# Nanobody substitutions against a YwqK family antitoxin

The target is a YwqK family antitoxin from a Flavobacteriaceae toxin-antitoxin system, and the sequence used may be one domain of it. The binding site combines several strands, nearby loops and a short helix. The binder is a 125-residue nanobody.

Target sequence: MKLQTIIKILVLVPLFSFAQQSENYLELMNNLVPIDSSKIETSFNNGKPKYIGTTTYYEYMDKEYAFLTGKHIRYYKNGSRTEGVYNSWGTVLTNKYFDKNGTLISDSKTITLDTSAKNLQEFEDSDKHITFVIKSNDYKYSSDLNKWYLYLESEHTNGKKSGTWNYYLPNGELKKEKKQ

Starting nanobody: QVQLQESGGGLVQAGGSLRLSCAASGRTDSINTMGWFRKAPGKEREFVAAIYLPVDVIYYADSVKGRFAFSRDNAKNTVYLQMNSLKPEDTAVYYCVAREPNSSGSYLNFFRVYWGQGTQVTVSS

Computed backbone of the complex, before any changes:
Amino acid sequence: MKLQTIIKILVLVPLFSFAQQSENYLELMNNLVPIDSSKIETSFNNGKPKYIGTTTYYEYMDKEYAFLTGKHIRYYKNGSRTEGVYNSWGTVLTNKYFDKNGTLISDSKTITLDTSAKNLQEFEDSDKHITFVIKSNDYKYSSDLNKWYLYLESEHTNGKKSGTWNYYLPNGELKKEKKQ
Amino acid sequence: QVQLQESGGGLVQAGGSLRLSCAASGRTDSINTMGWFRKAPGKEREFVAAIYLPVDVIYYADSVKGRFAFSRDNAKNTVYLQMNSLKPEDTAVYYCVAREPNSSGSYLNFFRVYWGQGTQVTVSS
Repeated sequence: MKLQTIIKILVLVPLFSFAQQSENYLELMNNLVPIDSSKIETSFNNGKPKYIGTTTYYEYMDKEYAFLTGKHIRYYKNGSRTEGVYNSWGTVLTNKYFDKNGTLISDSKTITLDTSAKNLQEFEDSDKHITFVIKSNDYKYSSDLNKWYLYLESEHTNGKKSGTWNYYLPNGELKKEKKQ
Repeated sequence: QVQLQESGGGLVQAGGSLRLSCAASGRTDSINTMGWFRKAPGKEREFVAAIYLPVDVIYYADSVKGRFAFSRDNAKNTVYLQMNSLKPEDTAVYYCVAREPNSSGSYLNFFRVYWGQGTQVTVSS
């Protein structure tokens, strides 16, 4: 992958997300050799989009790896969809979930991406070499106030619940705080 | 270690049909995707069709949808691609692909990729 491609991808991602990728992580990933890419566009039988995304292929020590890169959109038959944005090396930076009416009901962003792995084999072999922290927002509808509101702020580290989870009432007041 | 063996390629007239097979062997229990890509000279790899095994969902590229049919035989770890109404534009080397997900959880979206050796499909006008 060319340096210009990396810069373009990083510019398209919010600046705070760019600052979350550690020097160790970036140095490790620069050892991968880009070799090809594929755009995947599929449709349901009625011609409406089903999945749109890009996969980028890399070679390392005679092995080939596929990474989800850029923006990925998955549509469901009921009209809901998910949108993800991935960096050049398959790491999710943002995710959004929309219900069948097009309402944003959940979103998340990566706030930490770091690794202690010294090479790609250690990185691939075990999740104990990776630090990957995601903050998420979940929204609910209040019929009393006739509006959508932030219901839950949560955090996950390497896929497991972490940090402090804040639950809110429709009026915005803190309902519950749960330390994980 | 996963090995993929394709068969069924060849030369066929436009409008004709071919059936490709791909048998997987070795350590196949961690594979979650099997499918087909094709490569013509001077072009990038083109997705053709694949199955996502955990939920048994099949995907087709728009360029082949309605003409190609993907199927599998679970007992034999084999996938098939029935190619009908072939066009000269379908001429390519067809590769079977298998993907093994990374063990580090749902937030790392990269896969170890295994390819077959390829089988030539040539569609004459």

Numbering is sequential along each chain, with no antibody scheme applied. All structures and outcomes here are computed predictions, not laboratory measurements.

In the starting design, which is the first running best, CDR3 forms backbone hydrogen bonds with target Glu64, Ala66, Leu68 and Gly90 and reaches target Phe123 and Phe132. CDR2 and the framework meet the target between Asp36 and Lys50, with further framework contacts at Tyr57 and Glu64.

## Round 1: Arg112Tyr

With Arg112Tyr, the modelled interface deteriorates sharply. In CDR3, Arg112 lies against target Lys63 and Tyr65, between binder residues that pair with the target backbone. The variant cannot be placed reliably, perhaps because a rigid aromatic ring fits poorly beside this pairing.

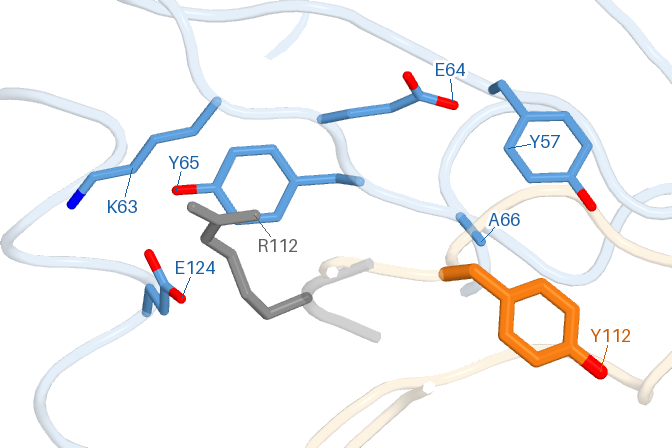
Arg112Tyr overlaid on the earlier pose near target Lys63 and Tyr65, with the old side chain gray, the new one orange and target residues blue. Here and below, any dashes link polar atoms that lie close in one sampled model; the discussion ignores those that don't recur across predictions.

## Round 2: Tyr107Ser/Arg112Tyr

Tyr107Ser/Arg112Tyr also brings a large deterioration, leaving no dependable binding mode. Serine removes the CDR3 ring that rests on target Phe132, Asn158 and Gly159. Since Arg112Tyr is disruptive by itself, the effect of serine remains unknown.

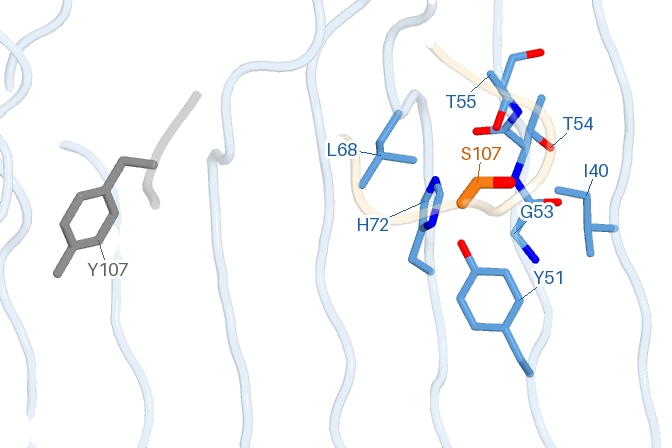
Tyr107Ser superimposed on the earlier pose, with target Ile40, Tyr51, Thr55 and Leu68.

## Round 3: Tyr59Trp/Tyr107Asp

After Tyr59Trp/Tyr107Asp, the modelled interface deteriorates severely and the nanobody's position is uncertain. Tryptophan enlarges a CDR2 side chain that sits against target Thr42 and Lys50, while aspartate puts a charge where a ring meets target Phe132. Either could be responsible.

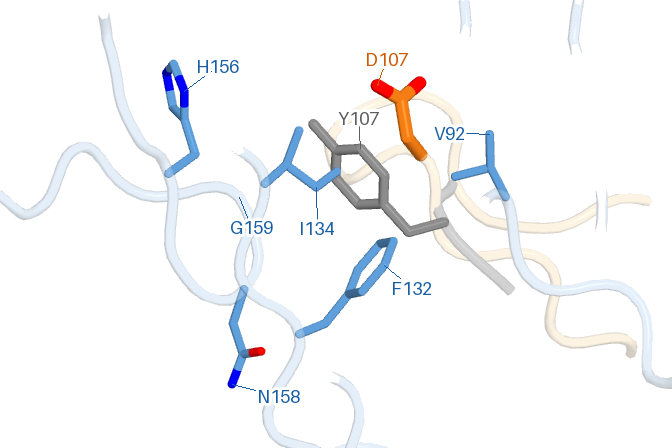
Tyr107Asp with target Val92, Phe132, Asn158 and Gly159.

## Round 4: Tyr107Val/Asn109Gly

The modelled interface deteriorates with Tyr107Val/Asn109Gly. Val107 keeps target Phe132 but no longer reaches Asn158 or Gly159. Asn109 packs against target Leu68 and Tyr86 and makes backbone hydrogen bonds with Leu68 and Gly90, whereas Gly109 only grazes this region. Binder Phe111 also loses its packing on target Ala66. Shrinking both side chains together may loosen the loop.

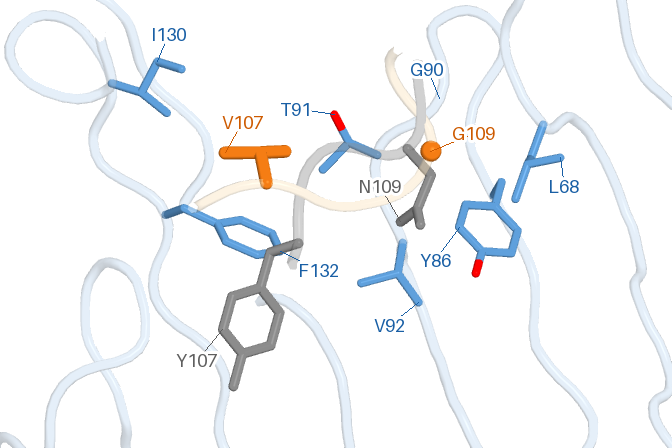
Tyr107Val/Asn109Gly with target Leu68, Tyr86, Gly90 and Phe132.

## Round 5: Ser104Val/Phe110Asn

Ser104Val/Phe110Asn causes a steep deterioration, and no convincing complex emerges. Binder Ser104 only skims the target helix, but Phe110 nestles against target Phe67, Phe123 and Glu124. A small polar amide on this largely aromatic patch is the likelier cause, although the substitutions are not separated.

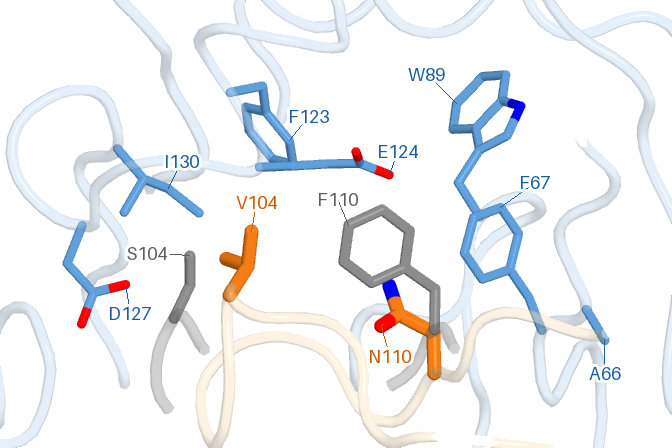
Ser104Val/Phe110Asn with target Phe67, Phe123, Glu124 and Asp127.

## Round 6: Tyr59Arg/Asn109Arg

With Tyr59Arg/Asn109Arg, the modelled interface deteriorates greatly and the docking becomes unreliable. Arg59 would bring positive charge toward target Lys50. Arg109 would need room for a long side chain where the binder backbone closely approaches target Leu68 and Gly90. Both are plausible liabilities.

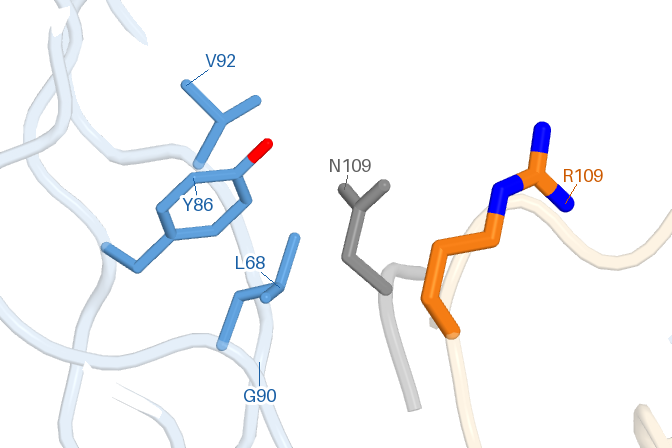
Asn109Arg with target Leu68, Tyr86, Gly90 and Val92.

## Round 7: Tyr107Leu/Phe110Trp

Tyr107Leu/Phe110Trp leaves the modelled interface essentially unchanged and is not retained. Leu107 preserves contact with target Phe132 and Asn158, losing Gly159. Trp110 stays on target Phe67 and Glu124 and exchanges Phe123 for Tyr65. In the framework, Glu44 gains a hydrogen bond to target Ser37, and Arg45 meets target Tyr57. Both CDR3 sites appear to tolerate other large hydrophobic groups.

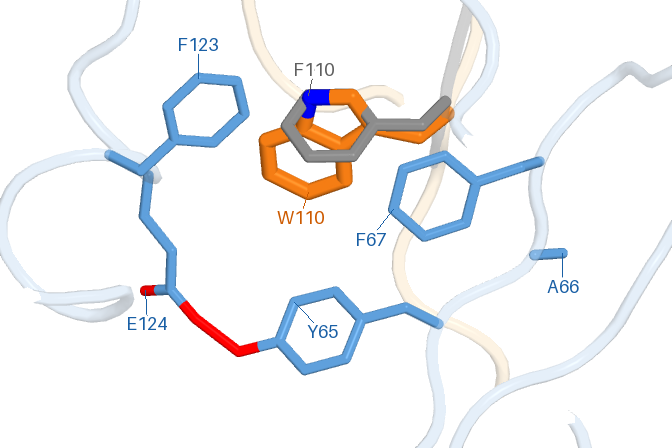
Phe110Trp with target Tyr65, Phe67, Phe123 and Glu124.

## Round 8: Ser104Tyr/Arg112Ile

No appreciable change follows Ser104Tyr/Arg112Ile, so the running best stands. Tyr104 extends along the target helix to Ile130 and hydrogen-bonds to the backbone of target Ser126 and Asp127. Ile112 keeps target Tyr65 but loses Lys63, and the framework gains of round 7 recur. Gains and losses may cancel, but a positive charge at binder position 112 seems dispensable.

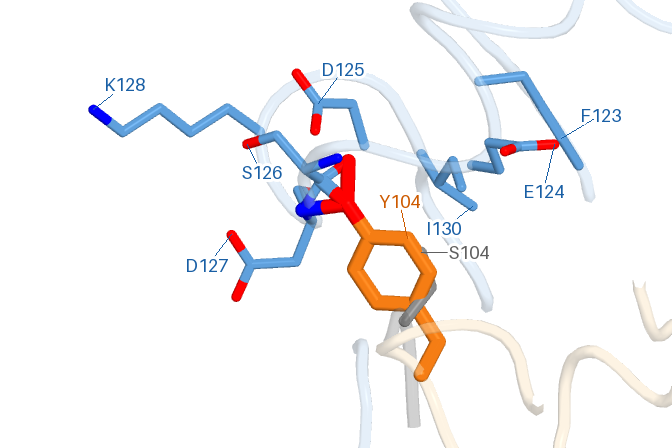
Ser104Tyr with target Glu124, Ser126, Asp127 and Ile130.

## Round 9: Tyr107Ile/Leu108Met

Under Tyr107Ile/Leu108Met, the modelled interface deteriorates. Ile107 touches target Phe132 and Asn158, as leucine does in round 7. Met108 keeps target Phe123 and Ile130 and adds Thr91 and Leu113. However, binder Asn109 loses its packing on target Leu68 and Tyr86 and its backbone bond to Gly90. The added reach may come at the cost of displacing the loop.

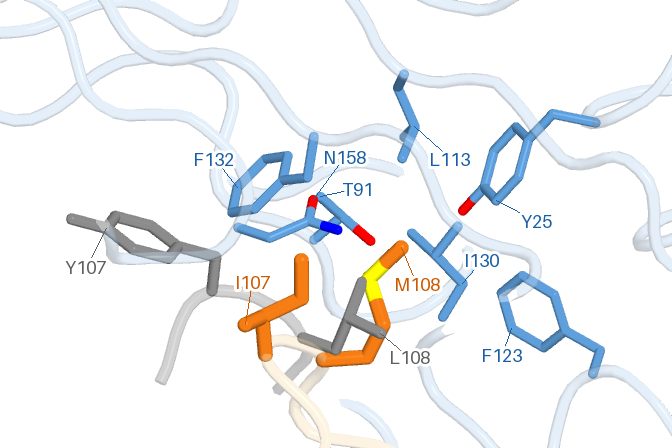
Tyr107Ile/Leu108Met with target Thr91, Leu113, Phe123, Ile130 and Phe132.

## Round 10: Phe110Met

The modelled interface holds steady with Phe110Met, which is not carried forward. Methionine retains target Phe67 and Glu124, gives up Phe123 and gains Tyr65 and Leu120. This isolated substitution suggests that the patch needs nonpolar contact but not necessarily an aromatic ring.

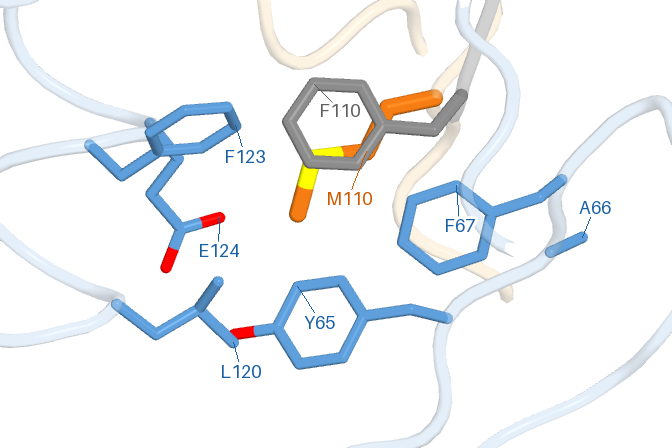
Phe110Met with target Tyr65, Phe67, Leu120 and Glu124.

## Round 11: Tyr59Lys

Tyr59Lys alone produces a large deterioration, with no trustworthy pose. It removes the ring lying on target Thr42 and Lys50 and introduces positive charge near target Lys50 and Arg74. Lost packing and repulsion may both contribute. Together with the tryptophan variant in round 3, this hints that tyrosine's particular shape matters.

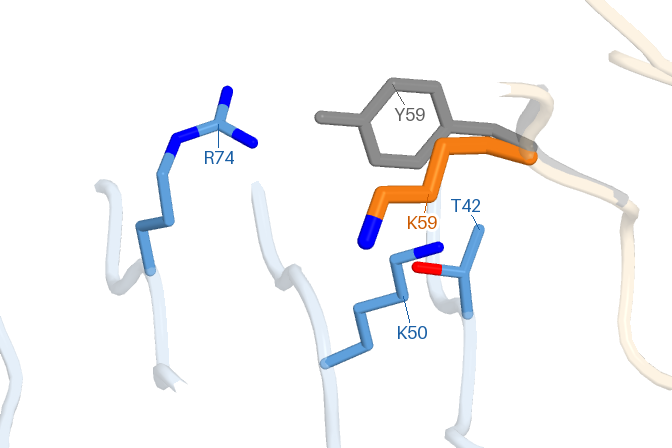
Tyr59Lys overlaid on the earlier pose, with target Thr42, Lys50 and Arg74.

## Round 12: Asn102Leu

With Asn102Leu, the modelled interface improves, and the variant becomes the running best. In CDR3, Asn102 hardly reaches target Glu124, whereas leucine packs against both Glu124 and Tyr65. Binder Ser104 gains hydrogen bonds to target Asp127, although Arg45 loses its backbone bond to target Ser38. Leucine probably fills an underused nonpolar surface and settles the loop against the helix.

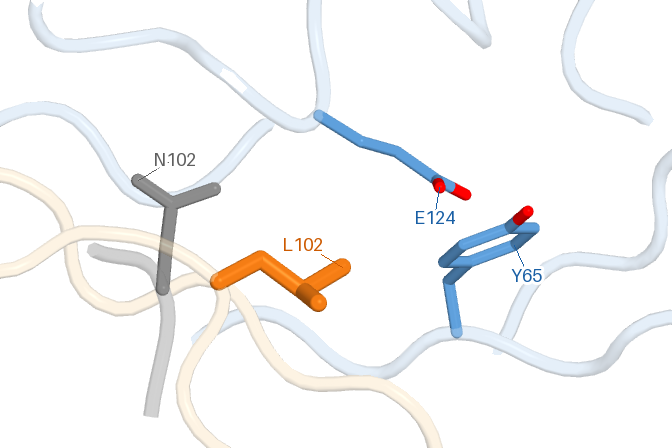
Asn102Leu with target Tyr65 and Glu124.

## Round 13: Arg99Lys/Phe111Trp

Arg99Lys/Phe111Trp makes the modelled interface deteriorate relative to the new running best. Binder position 99, at the base of CDR3, makes only marginal contact with either side chain. Trp111 keeps the backbone bond and packing with target Ala66 and adds Leu68, while binder Phe110 loses target Tyr65. These small shifts do not clearly explain the result.

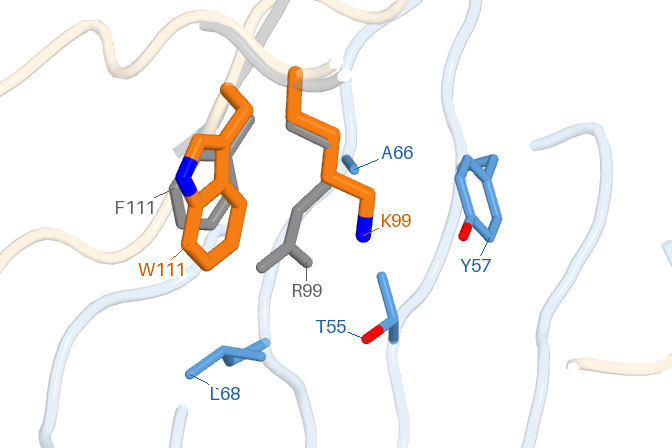
Arg99Lys/Phe111Trp with target Thr55, Tyr57, Ala66 and Leu68.

## Round 14: Tyr59Arg/Val113Ile

A severe deterioration accompanies Tyr59Arg/Val113Ile, and the complex is no longer predicted with confidence. In the running best, Tyr59 also hydrogen-bonds to target Arg74, which arginine would be expected to repel. Val113 sits among target Tyr57, Glu64, Tyr65 and Ala66, where isoleucine might crowd. Round 11 makes the loss of Tyr59 a sufficient explanation, so isoleucine cannot be judged.

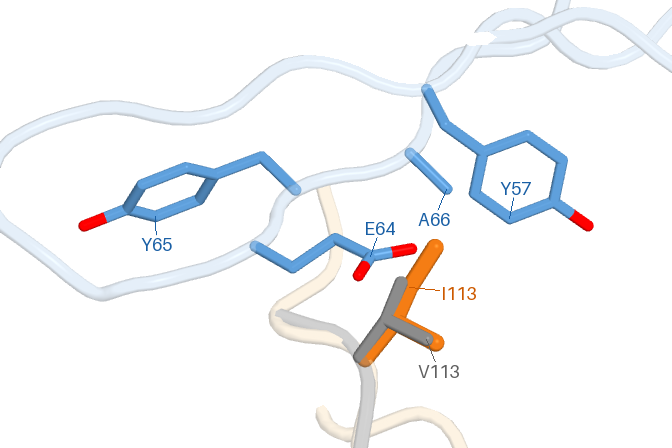
Val113Ile superimposed on the earlier pose, with target Tyr57, Glu64, Tyr65 and Ala66.

## Round 15: Val57Asp/Asn109Gly

The modelled interface improves with Val57Asp/Asn109Gly, and both substitutions are carried forward. In CDR2, Val57 only brushes target Lys50, but aspartate forms a salt bridge with it. Binder Ile58 adds a backbone hydrogen bond to the same lysine, and Tyr59 reaches target Tyr51, although Asp62 loses its bond to the backbone of target Ser43.

Gly109 gives up asparagine's side-chain contacts yet keeps the backbone bonds to target Leu68 and Gly90, unlike in round 4, and binder Tyr107 gains target Val92. The salt bridge is a plausible source of the gain, but neither substitution is tested alone.

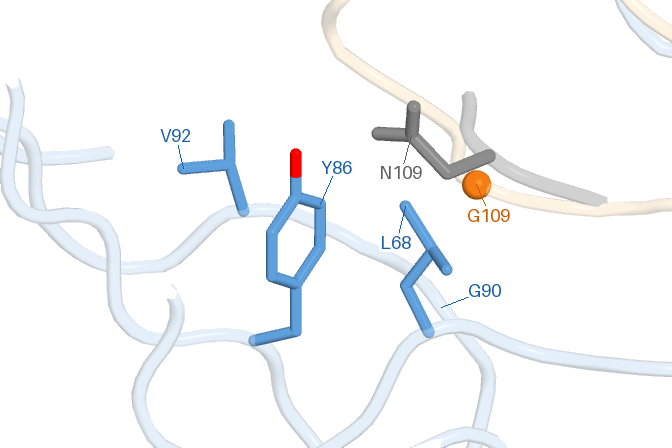
Asn109Gly with target Leu68, Tyr86, Gly90 and Val92.

## Round 16: Gly105Asn/Phe110Ile

Gly105Asn/Phe110Ile improves the modelled interface and yields a new running best. Gly105 barely meets target Asp127, whereas Asn105 rests against target Phe132. Ile110 keeps target Phe67 and Phe123 and trades Tyr65 for Gly90. Binder Ser103 gains a hydrogen bond to target Asp127, while Leu102 loses a backbone bond to target Ser126. The pair may seat CDR3 more snugly, though the credit cannot be divided.

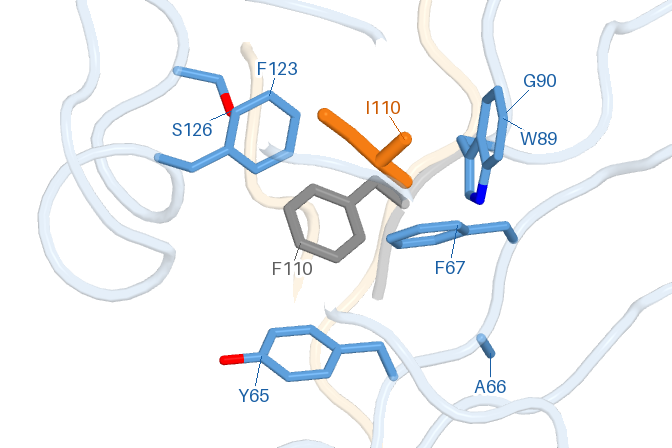
Phe110Ile with target Tyr65, Phe67, Gly90 and Phe123.

## Round 17: Tyr107Asn/Arg112Asn

With Tyr107Asn/Arg112Asn, the modelled interface stays about the same, and neither substitution is kept. Asn107 preserves the backbone bond to target Val92 and the packing on Val92 and Phe132, losing Ile134. Asn112 retains only slight contact with target Lys63 and Tyr65. In this context, backbone pairing seems to matter more than either large side chain.

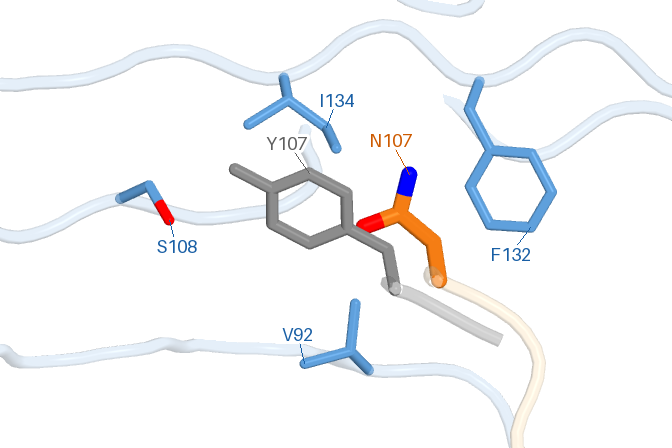
Tyr107Asn with target Val92, Ser108, Phe132 and Ile134.

## Final design

The best design overall comes from round 16 and carries Val57Asp/Asn102Leu/Gly105Asn/Asn109Gly/Phe110Ile. Its modelled interface is confidently predicted and greatly improved over the start.

Final nanobody: QVQLQESGGGLVQAGGSLRLSCAASGRTDSINTMGWFRKAPGKEREFVAAIYLPVDDIYYADSVKGRFAFSRDNAKNTVYLQMNSLKPEDTAVYYCVAREPLSSNSYLGIFRVYWGQGTQVTVSS

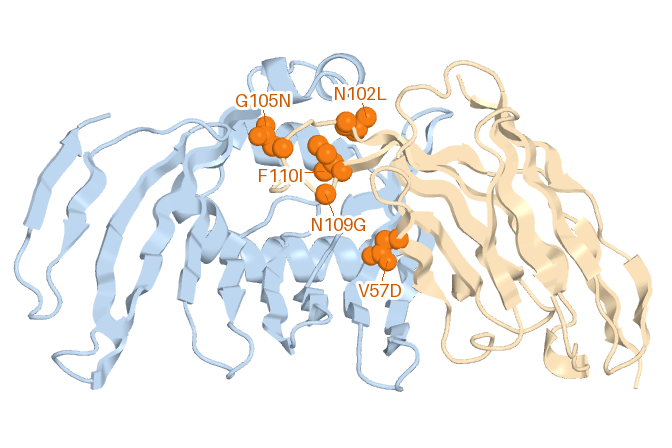
The final complex, with the target pale blue, the binder pale orange and side chains that differ from the start as orange spheres.

## What the target wants from a binder

The predictions favor a CDR3 that pairs its backbone with the target, through binder positions 107, 109, 111 and 113 to target Val92, Gly90, Leu68, Ala66 and Glu64. Both deteriorating variants that weaken the pairing at position 109 also shrink or reshape position 107, so this stretch is best considered as a unit. Glycine or asparagine can serve at 109, depending on context.

Nonpolar side chains are favored around this pairing: leucine at binder position 102 against target Tyr65 and Glu124, leucine at 108 against Ile130 and Phe132, and isoleucine or another sizeable hydrophobic residue at 110 against Phe67. Binder Ser103 and Ser104 supply hydrogen bonds to target Asp127, and Asn105 adds cover over target Phe132. Positions 107 and 112 accept some smaller residues without evident benefit.

In CDR2, the predictions favor Tyr59 against target Thr42, Lys50 and Arg74, with an acidic residue at binder position 57 to complement Lys50. The clearest choices to avoid, each tested alone, are lysine at binder position 59 and tyrosine at 112. Arginine or tryptophan at 59, aspartate at 107, arginine at 109 and asparagine at 110 are also suspect, although the evidence against them comes only from paired substitutions.